Changing a minibinder against an HTH hxlR-type domain-containing protein

The surface that the binder covers on its target, an HTH hxlR-type domain-containing protein, spans helices, strands and a proline-containing loop. It mixes positively charged arginines and lysines with hydrophobic side chains. The binder is a helical miniprotein of 89 residues.

Target sequence: MVSYATSNLIGQVLSNECPSREILEHLTSKWSVLVLRCLSDGVQRFSELRNRIQGISEKMLAQTLKILEQDGFILRTVYPEVPPKVEYQLTILGAQAAEKLNYLISWIERSLPDIMENKAKVIVR

Starting binder sequence: GIDEAIEEIIELIAYNKEDFKDYFFSNVMSPIVDVEDELNSEDGDDEELEKAIKQLKEAIKKYLEAYRKFLISQKNQIISIIDDAIANQ

Predicted structure:
């Protein structure tokens, strides 16, 4: 049994029993990456995230936000207005994760011309 | 004037409607997903399903209470806009 109270434990992502594999799966899902990218720009509301992330459904966005909140990467804040206003933002840990993911995204964007050129060659039949 | 009051009311209704949709998705959708997850779990636990359903019922109650307060607040705002427009005739 792995206990989170024992901070000496190092995750072993190649082990199928390691909790770090679950965290990796959560963070590297398409929707999690995009949500964390959006929240790197600041505090967002649900509708703002939905509008910015093309193709996401309300159900998938709610699931993604739930997972990220449960993992401690985002903070959900409810303001007592009529109707109540709900905002999402990165936690400190979430900002650290988003930084690493943003580095990957930036590499993809810079490499996209080369990637598309290579794909065109492979598709030839 | 009256035309200006009508435009203000139209904008108020449109703006408040979007904010309330945000509240629904942020507060009710997650409990809905939780119930769905428990129903689809191979290791389903009746106590966990009952807990998820209870949480959904409470979320719906809070949503309906907030919606009622919203409708009352919106009514009062519209009445105020109309009253002000009449007073300035």

All structures and binding outcomes here are computed, not measured. Each variant is compared with the parent sequence, meaning the best design so far, and only changes that improve on it are carried forward. The starting design has no reliably predicted position on the target.

1. Incorporating D19Y is predicted to boost affinity. With Tyr19 replacing aspartate in helix 1, the binder takes up a defined position, and the tyrosine hydrogen-bonds to target Arg45 while lying against Arg45, Pro83 and Lys85. An aromatic ring plausibly suits this spot because it can cover both a proline and the hydrocarbon stems of basic side chains. Y19 stays in the parent sequence.

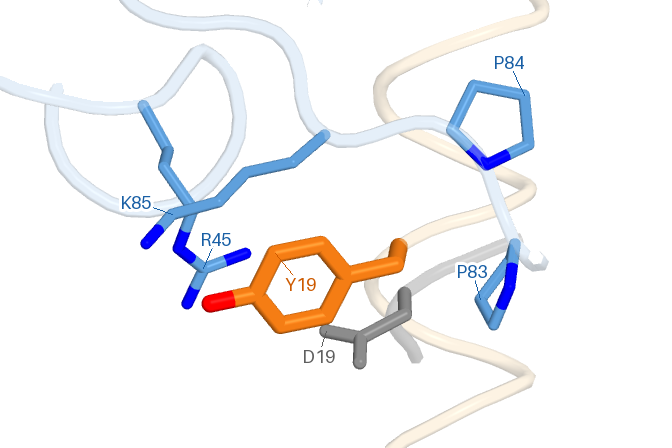
D19Y beside target Arg45, Pro83, Pro84 and Lys85, with the old side chain gray, the new one orange and target residues blue. These views use one predicted model apiece and draw its polar contacts as dashes; the description keeps to bonds found in a majority of the models.

2. Once D22Y is in the sequence, predicted affinity is far lower. Asp22, in binder helix 1, forms a salt bridge with target Arg45, rests on Phe46 and hydrogen-bonds to both the backbone and side chain of Ser47. With tyrosine, no dependable complex emerges, which suggests that a bulky, neutral ring cannot fit this polar network.

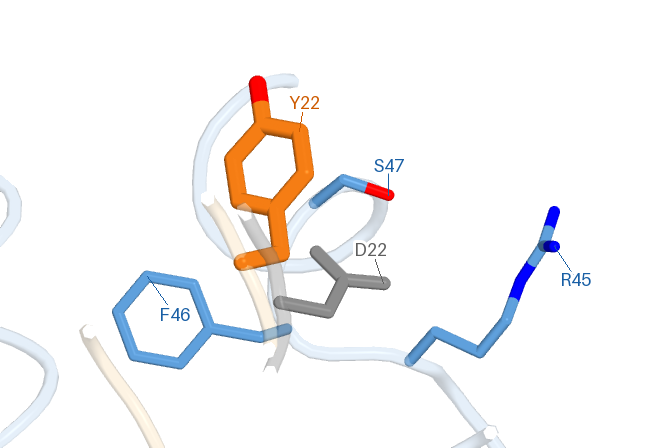
D22Y with target Arg45, Phe46 and Ser47.

3. Calculations indicate that D34Q is about neutral toward complex formation. Asp34 in binder helix 1 pairs with target Lys66, whereas glutamine makes no lasting contact. This salt bridge seems dispensable, perhaps because water competes for both charges.

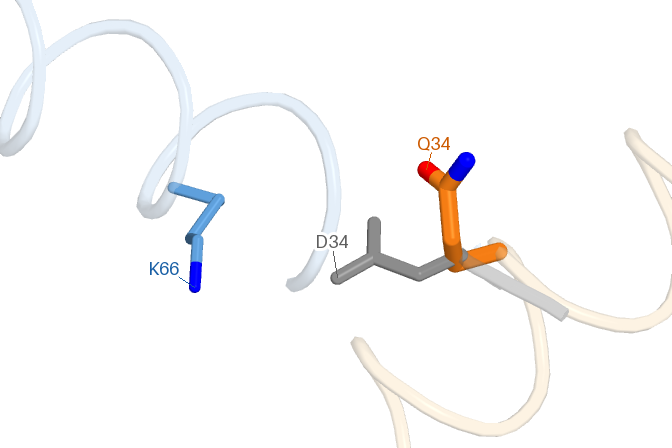
D34Q with target Lys66.

4. The Y19N variant is expected to bind the target worse. Asparagine keeps the hydrogen bond to target Arg45 and the contact with Pro83, but not the ring's packing against Arg45 and Lys85. Binder Glu18 also loses its hold on target Arg45 and Ser47, although binder Ser73 gains contact with target Val82. Tyrosine therefore appears to offer useful surface beyond its hydrogen bond.

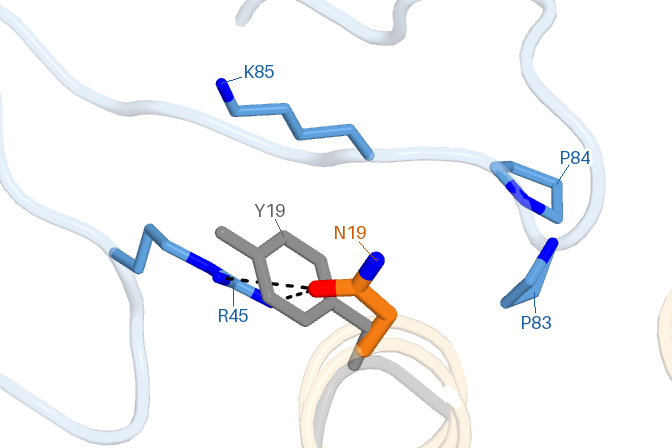
Y19N with target Arg45, Pro83, Pro84 and Lys85.

5. Incorporating N27T leaves computed affinity about the same. Asn27 in binder helix 1 hydrogen-bonds to target Arg76, which the shorter threonine only grazes. Binder Glu18 also stops packing against target Arg45, and neither interaction looks essential.

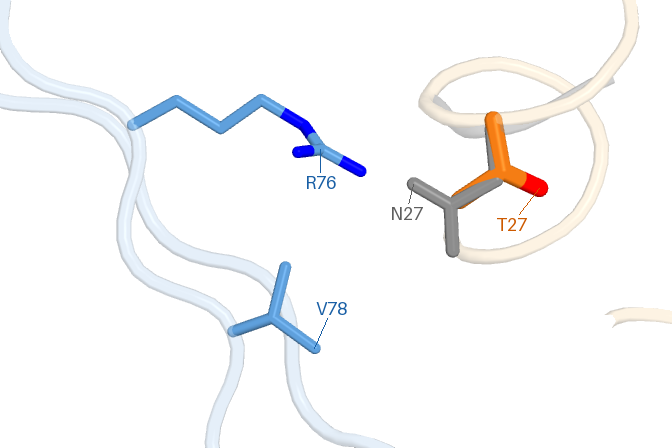
N27T with target Arg76 and Val78.

6. Once M29R/V33E is in the sequence, modelled affinity is much lower. In the parent's helix 1, Met29 lies against target Lys59 and Ala62, and Val33 against target Lys59 and Gln63. The variant can no longer be placed with confidence. Partly burying two charges may be costly, but the blame cannot be assigned to either change alone.

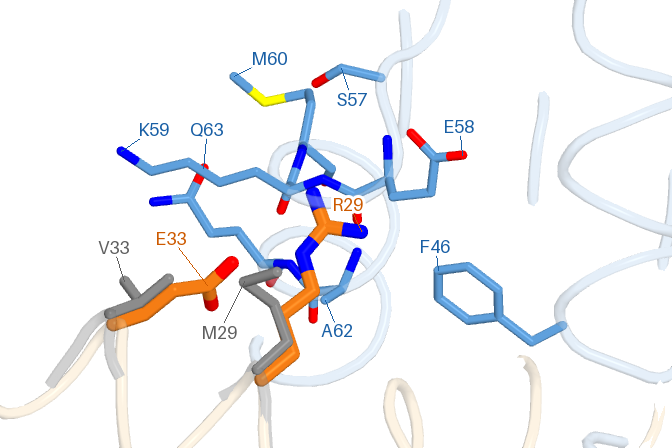
M29R/V33E overlaid on the parent's pose, with target residues including Lys59, Ala62 and Gln63.

7. Calculations indicate that V33N makes little difference to complex formation. Asparagine gives up valine's contact with target Gln63 but stays against Lys59 and hydrogen-bonds to its backbone. Elsewhere, target Arg45 loses packing from binder Glu18 and its hydrogen bond with binder Tyr19. Position 33 apparently tolerates a small, neutral polar group.

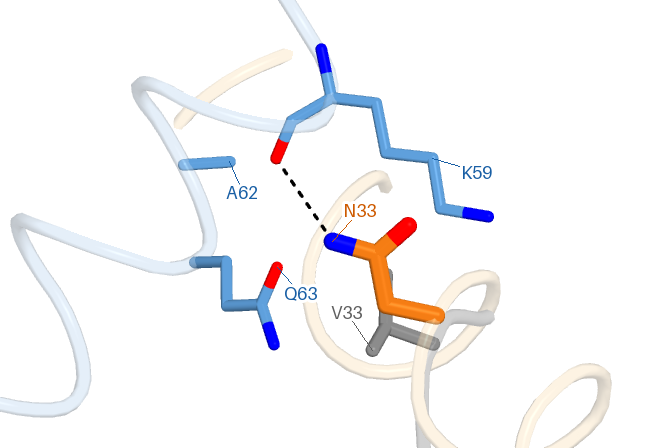
V33N with target Lys59, Ala62 and Gln63.

8. The K61E variant is predicted to bind about equally well. Neither lysine nor glutamate at this position in binder helix 2 keeps contact with the target, which probably explains why even a charge reversal matters so little.

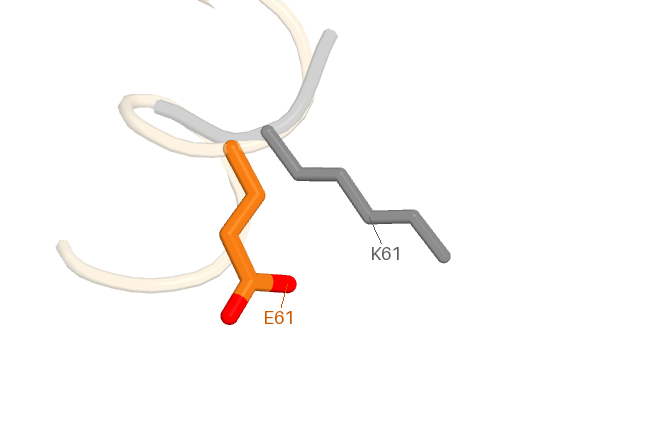
K61E, with no target residue close enough to draw.

9. Incorporating V33L is expected to raise affinity. Where valine reaches target Lys59 and Gln63, leucine also reaches Ala62 and Lys66, so its extra length plausibly covers this helical surface better. Binder Lys21 gains a salt bridge with target Glu58, which may contribute, while binder Met29 leaves target Lys59. Leu33 is carried forward.

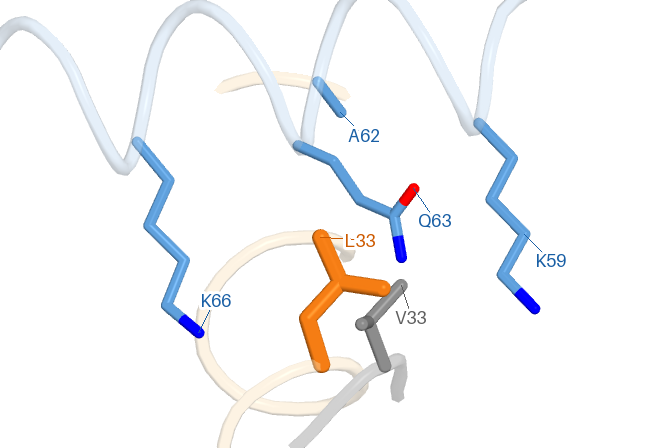
V33L with target Lys59, Ala62, Gln63 and Lys66.

10. With S30P in the sequence, computed affinity is higher. Ser30 in binder helix 1 only brushes target Lys66, whereas proline sits against it, and binder Ser26 gains packing with target Tyr88. Proline usually strains a helix because it lacks a backbone hydrogen-bond donor. Here its nonpolar ring, or a local adjustment of the helix, may improve the fit. Pro30 joins the parent sequence.

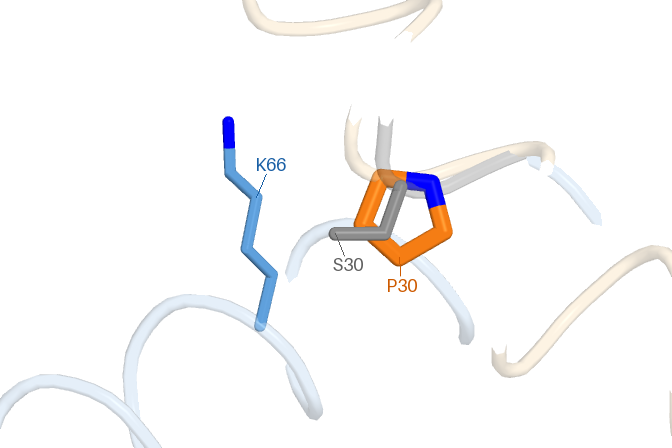
S30P with target Lys66.

11. Calculations indicate that F20M favors complex formation. Phe20 in binder helix 1 contacts target Pro83 and Pro84, while methionine contacts only Pro83. The contacts do not explain the gain, though a flexible side chain might settle more easily beside this loop. Met20 is kept.

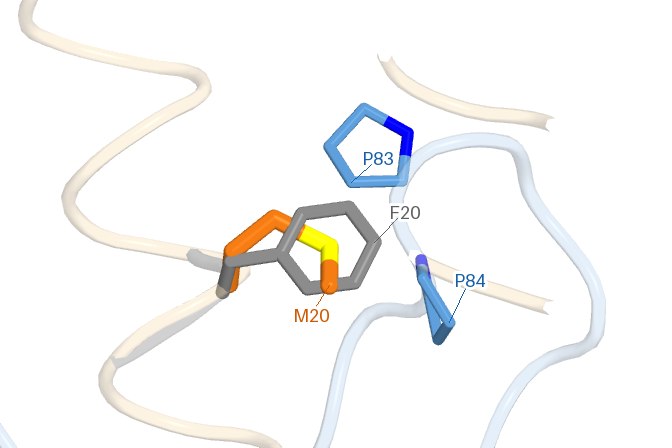
F20M with target Pro83 and Pro84.

12. The P30K variant is predicted to bind far worse. Lysine, like proline, lies against target Lys66, but binder Ser26 trades its hydrogen bond to target Tyr88 for one to Arg76. A positive charge beside Lys66 may be unfavorable, or the helix may lose a shape that proline supports. Keeping a contact does not guarantee keeping its value.

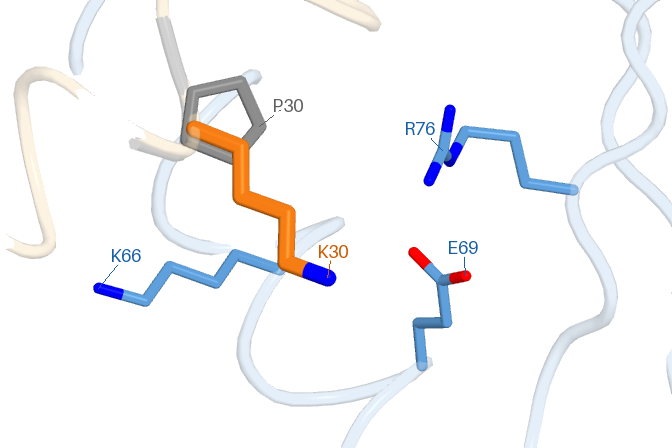
P30K with target Lys66, Glu69 and Arg76.

13. Incorporating K69F has little effect on predicted affinity. Both side chains, projecting from binder helix 2, merely skim target Val82, and binder Ser73 loses its contact with that valine. Added hydrophobic surface presumably earns little unless it fits closely against something.

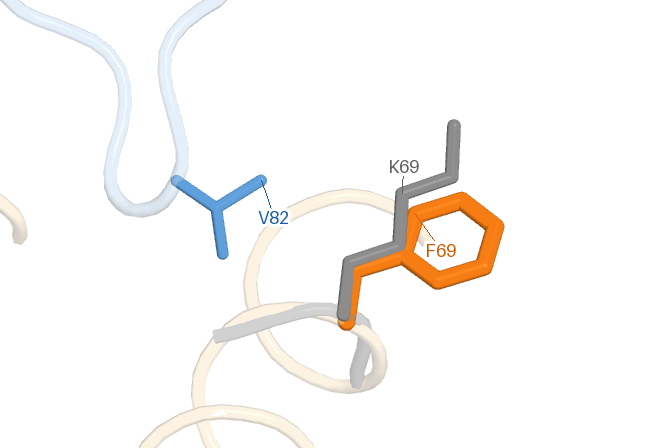
K69F with target Val82.

14. Once D22L/F25H is in the sequence, expected affinity is far lower. Leucine cannot reproduce the polar bonds from binder Asp22 to target Arg45 and Ser47. Histidine replaces Phe25, a helix 1 ring that rests on target Phe46 and Glu58. The variant has no trustworthy bound arrangement, and either change or both could be responsible.

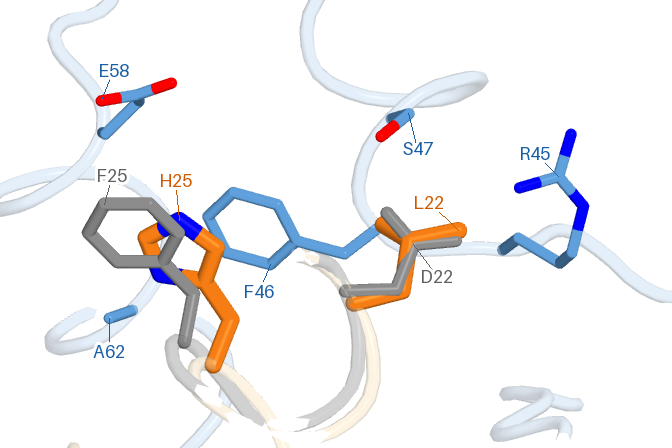
D22L/F25H overlaid on the parent's pose, with target Arg45, Phe46, Ser47, Glu58 and Ala62.

15. Calculations indicate that F25R strongly disfavors complex formation. Arginine retains phenylalanine's contacts with target Phe46 and Glu58 and even adds a salt bridge to Glu58, but it brings positive charge near target Arg50. Target Arg45 also loses its salt bridge with binder Glu18 and its hydrogen bond with binder Tyr19. Repulsion and the missing aromatic ring likely outweigh the new ion pair.

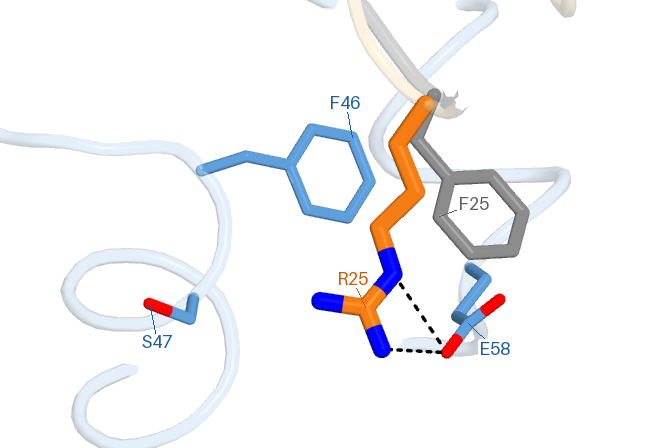
F25R with target Phe46, Ser47 and Glu58.

16. The E18V variant is modelled as binding about equally well. Glu18 in binder helix 1 forms a salt bridge with target Arg45 and leans on Ser47, while valine hardly reaches either. Binder Asp22 gains packing against target Ser47, which may compensate, or Glu18 may simply contribute little.

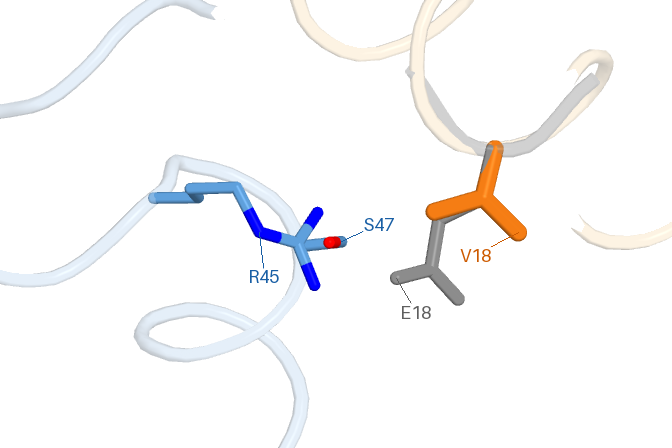
E18V with target Arg45 and Ser47.

17. Incorporating D22Q is predicted to reduce affinity sharply. Glutamine preserves the contact with target Phe46 and the hydrogen bonds to Ser47, but loses the salt bridge to Arg45, as does binder Glu18. Farther away, binder Lys69 replaces Ser73 against target Val82. Together with D22Y, this suggests that the site needs aspartate's negative charge, its compact size, or both.

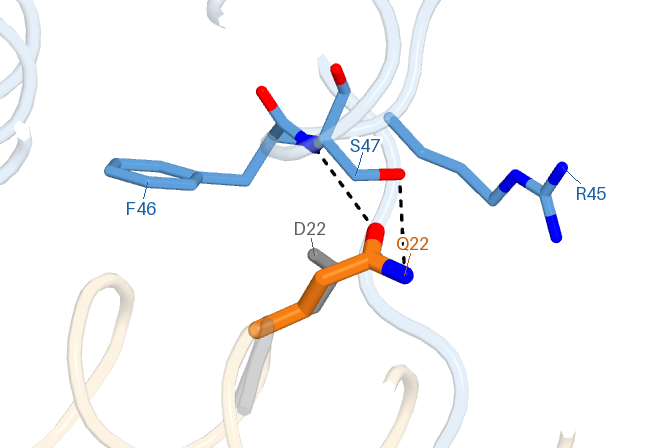
D22Q with target Arg45, Phe46 and Ser47.

18. With L33I in the sequence, computed affinity is essentially unchanged. Leucine in the current parent sequence contacts target Lys59, Ala62 and Gln63, and isoleucine does the same. At this size, the position of the side chain's branch seems unimportant.

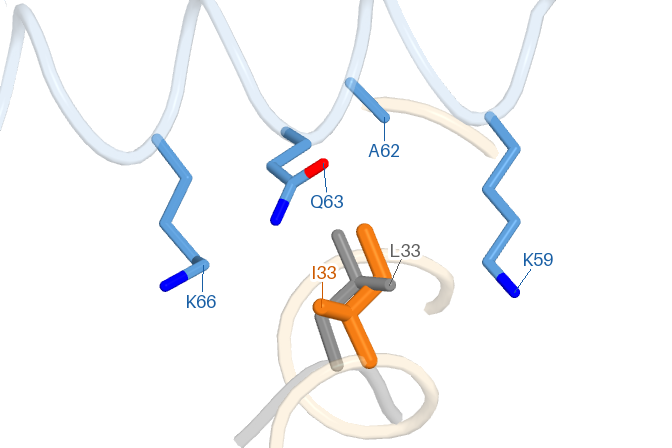
L33I with target Lys59, Ala62, Gln63 and Lys66.

19. Calculations indicate that A66M/F70M favors complex formation. In binder helix 2, Met66 keeps alanine's contact with target Pro84, while Met70 only grazes target Val82 and Pro83, where Phe70 rests on Pro83. Binder Met20 shifts from target Pro83 to Pro84, binder Tyr15 meets Pro83, and binder Lys69 replaces Ser73 against target Val82. Binder Leu33 loses contact with target Ala62. Repacking around the loop may explain the gain, but neither change can be credited alone. Both are kept.

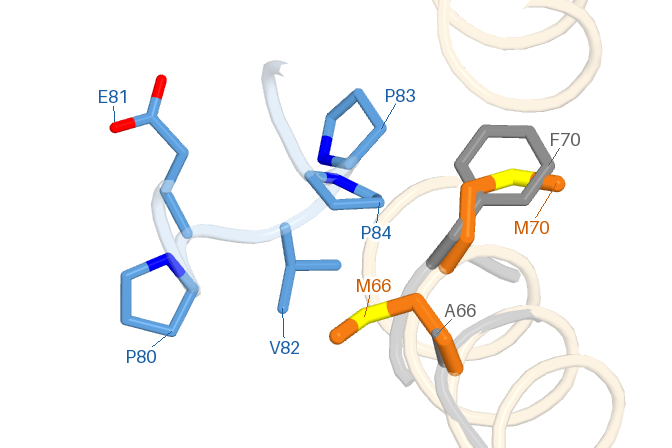
A66M/F70M with target Pro80, Glu81, Val82, Pro83 and Pro84.

The best design overall carries D19Y/F20M/S30P/V33L/A66M/F70M. It is predicted to bind far better than the start, and its interface is modelled with confidence.

Final binder sequence: GIDEAIEEIIELIAYNKEYMKDYFFSNVMPPILDVEDELNSEDGDDEELEKAIKQLKEAIKKYLEMYRKMLISQKNQIISIIDDAIANQ

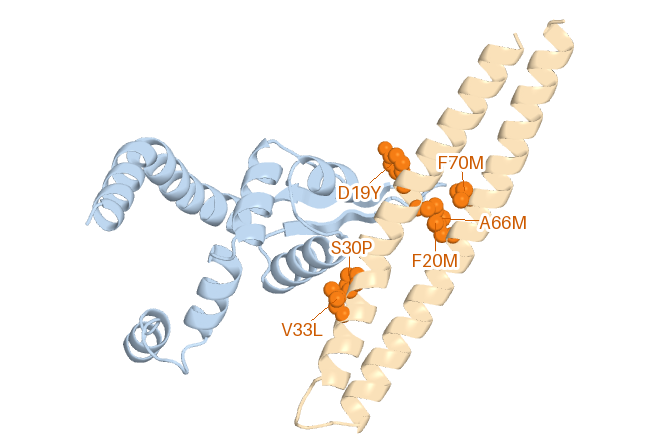
The whole final complex, with the target pale blue, the binder pale orange and side chains that differ from the start as orange spheres.

The predictions favor a binder whose first helix carries most of the interface, anchored around target Arg45, Phe46 and Ser47. There they call for a compact, negative aspartate at binder position 22, a nonpolar ring at 25 and a tyrosine at 19 that both packs and hydrogen-bonds. Against the target helix running from Lys59 to Lys66, they favor proline at binder position 30 and leucine or isoleucine at 33. Around target Pro83 and Pro84, they prefer methionine at binder position 20 and the methionine pair at 66 and 70.

Binder positions 18, 27, 34, 61 and 69 tolerate the changes tried, even where a salt bridge or hydrogen bond disappears. The predictions argue against replacing binder Asp22, placing a positive side chain at 25 or 30, or introducing charges at 29 and 33 together.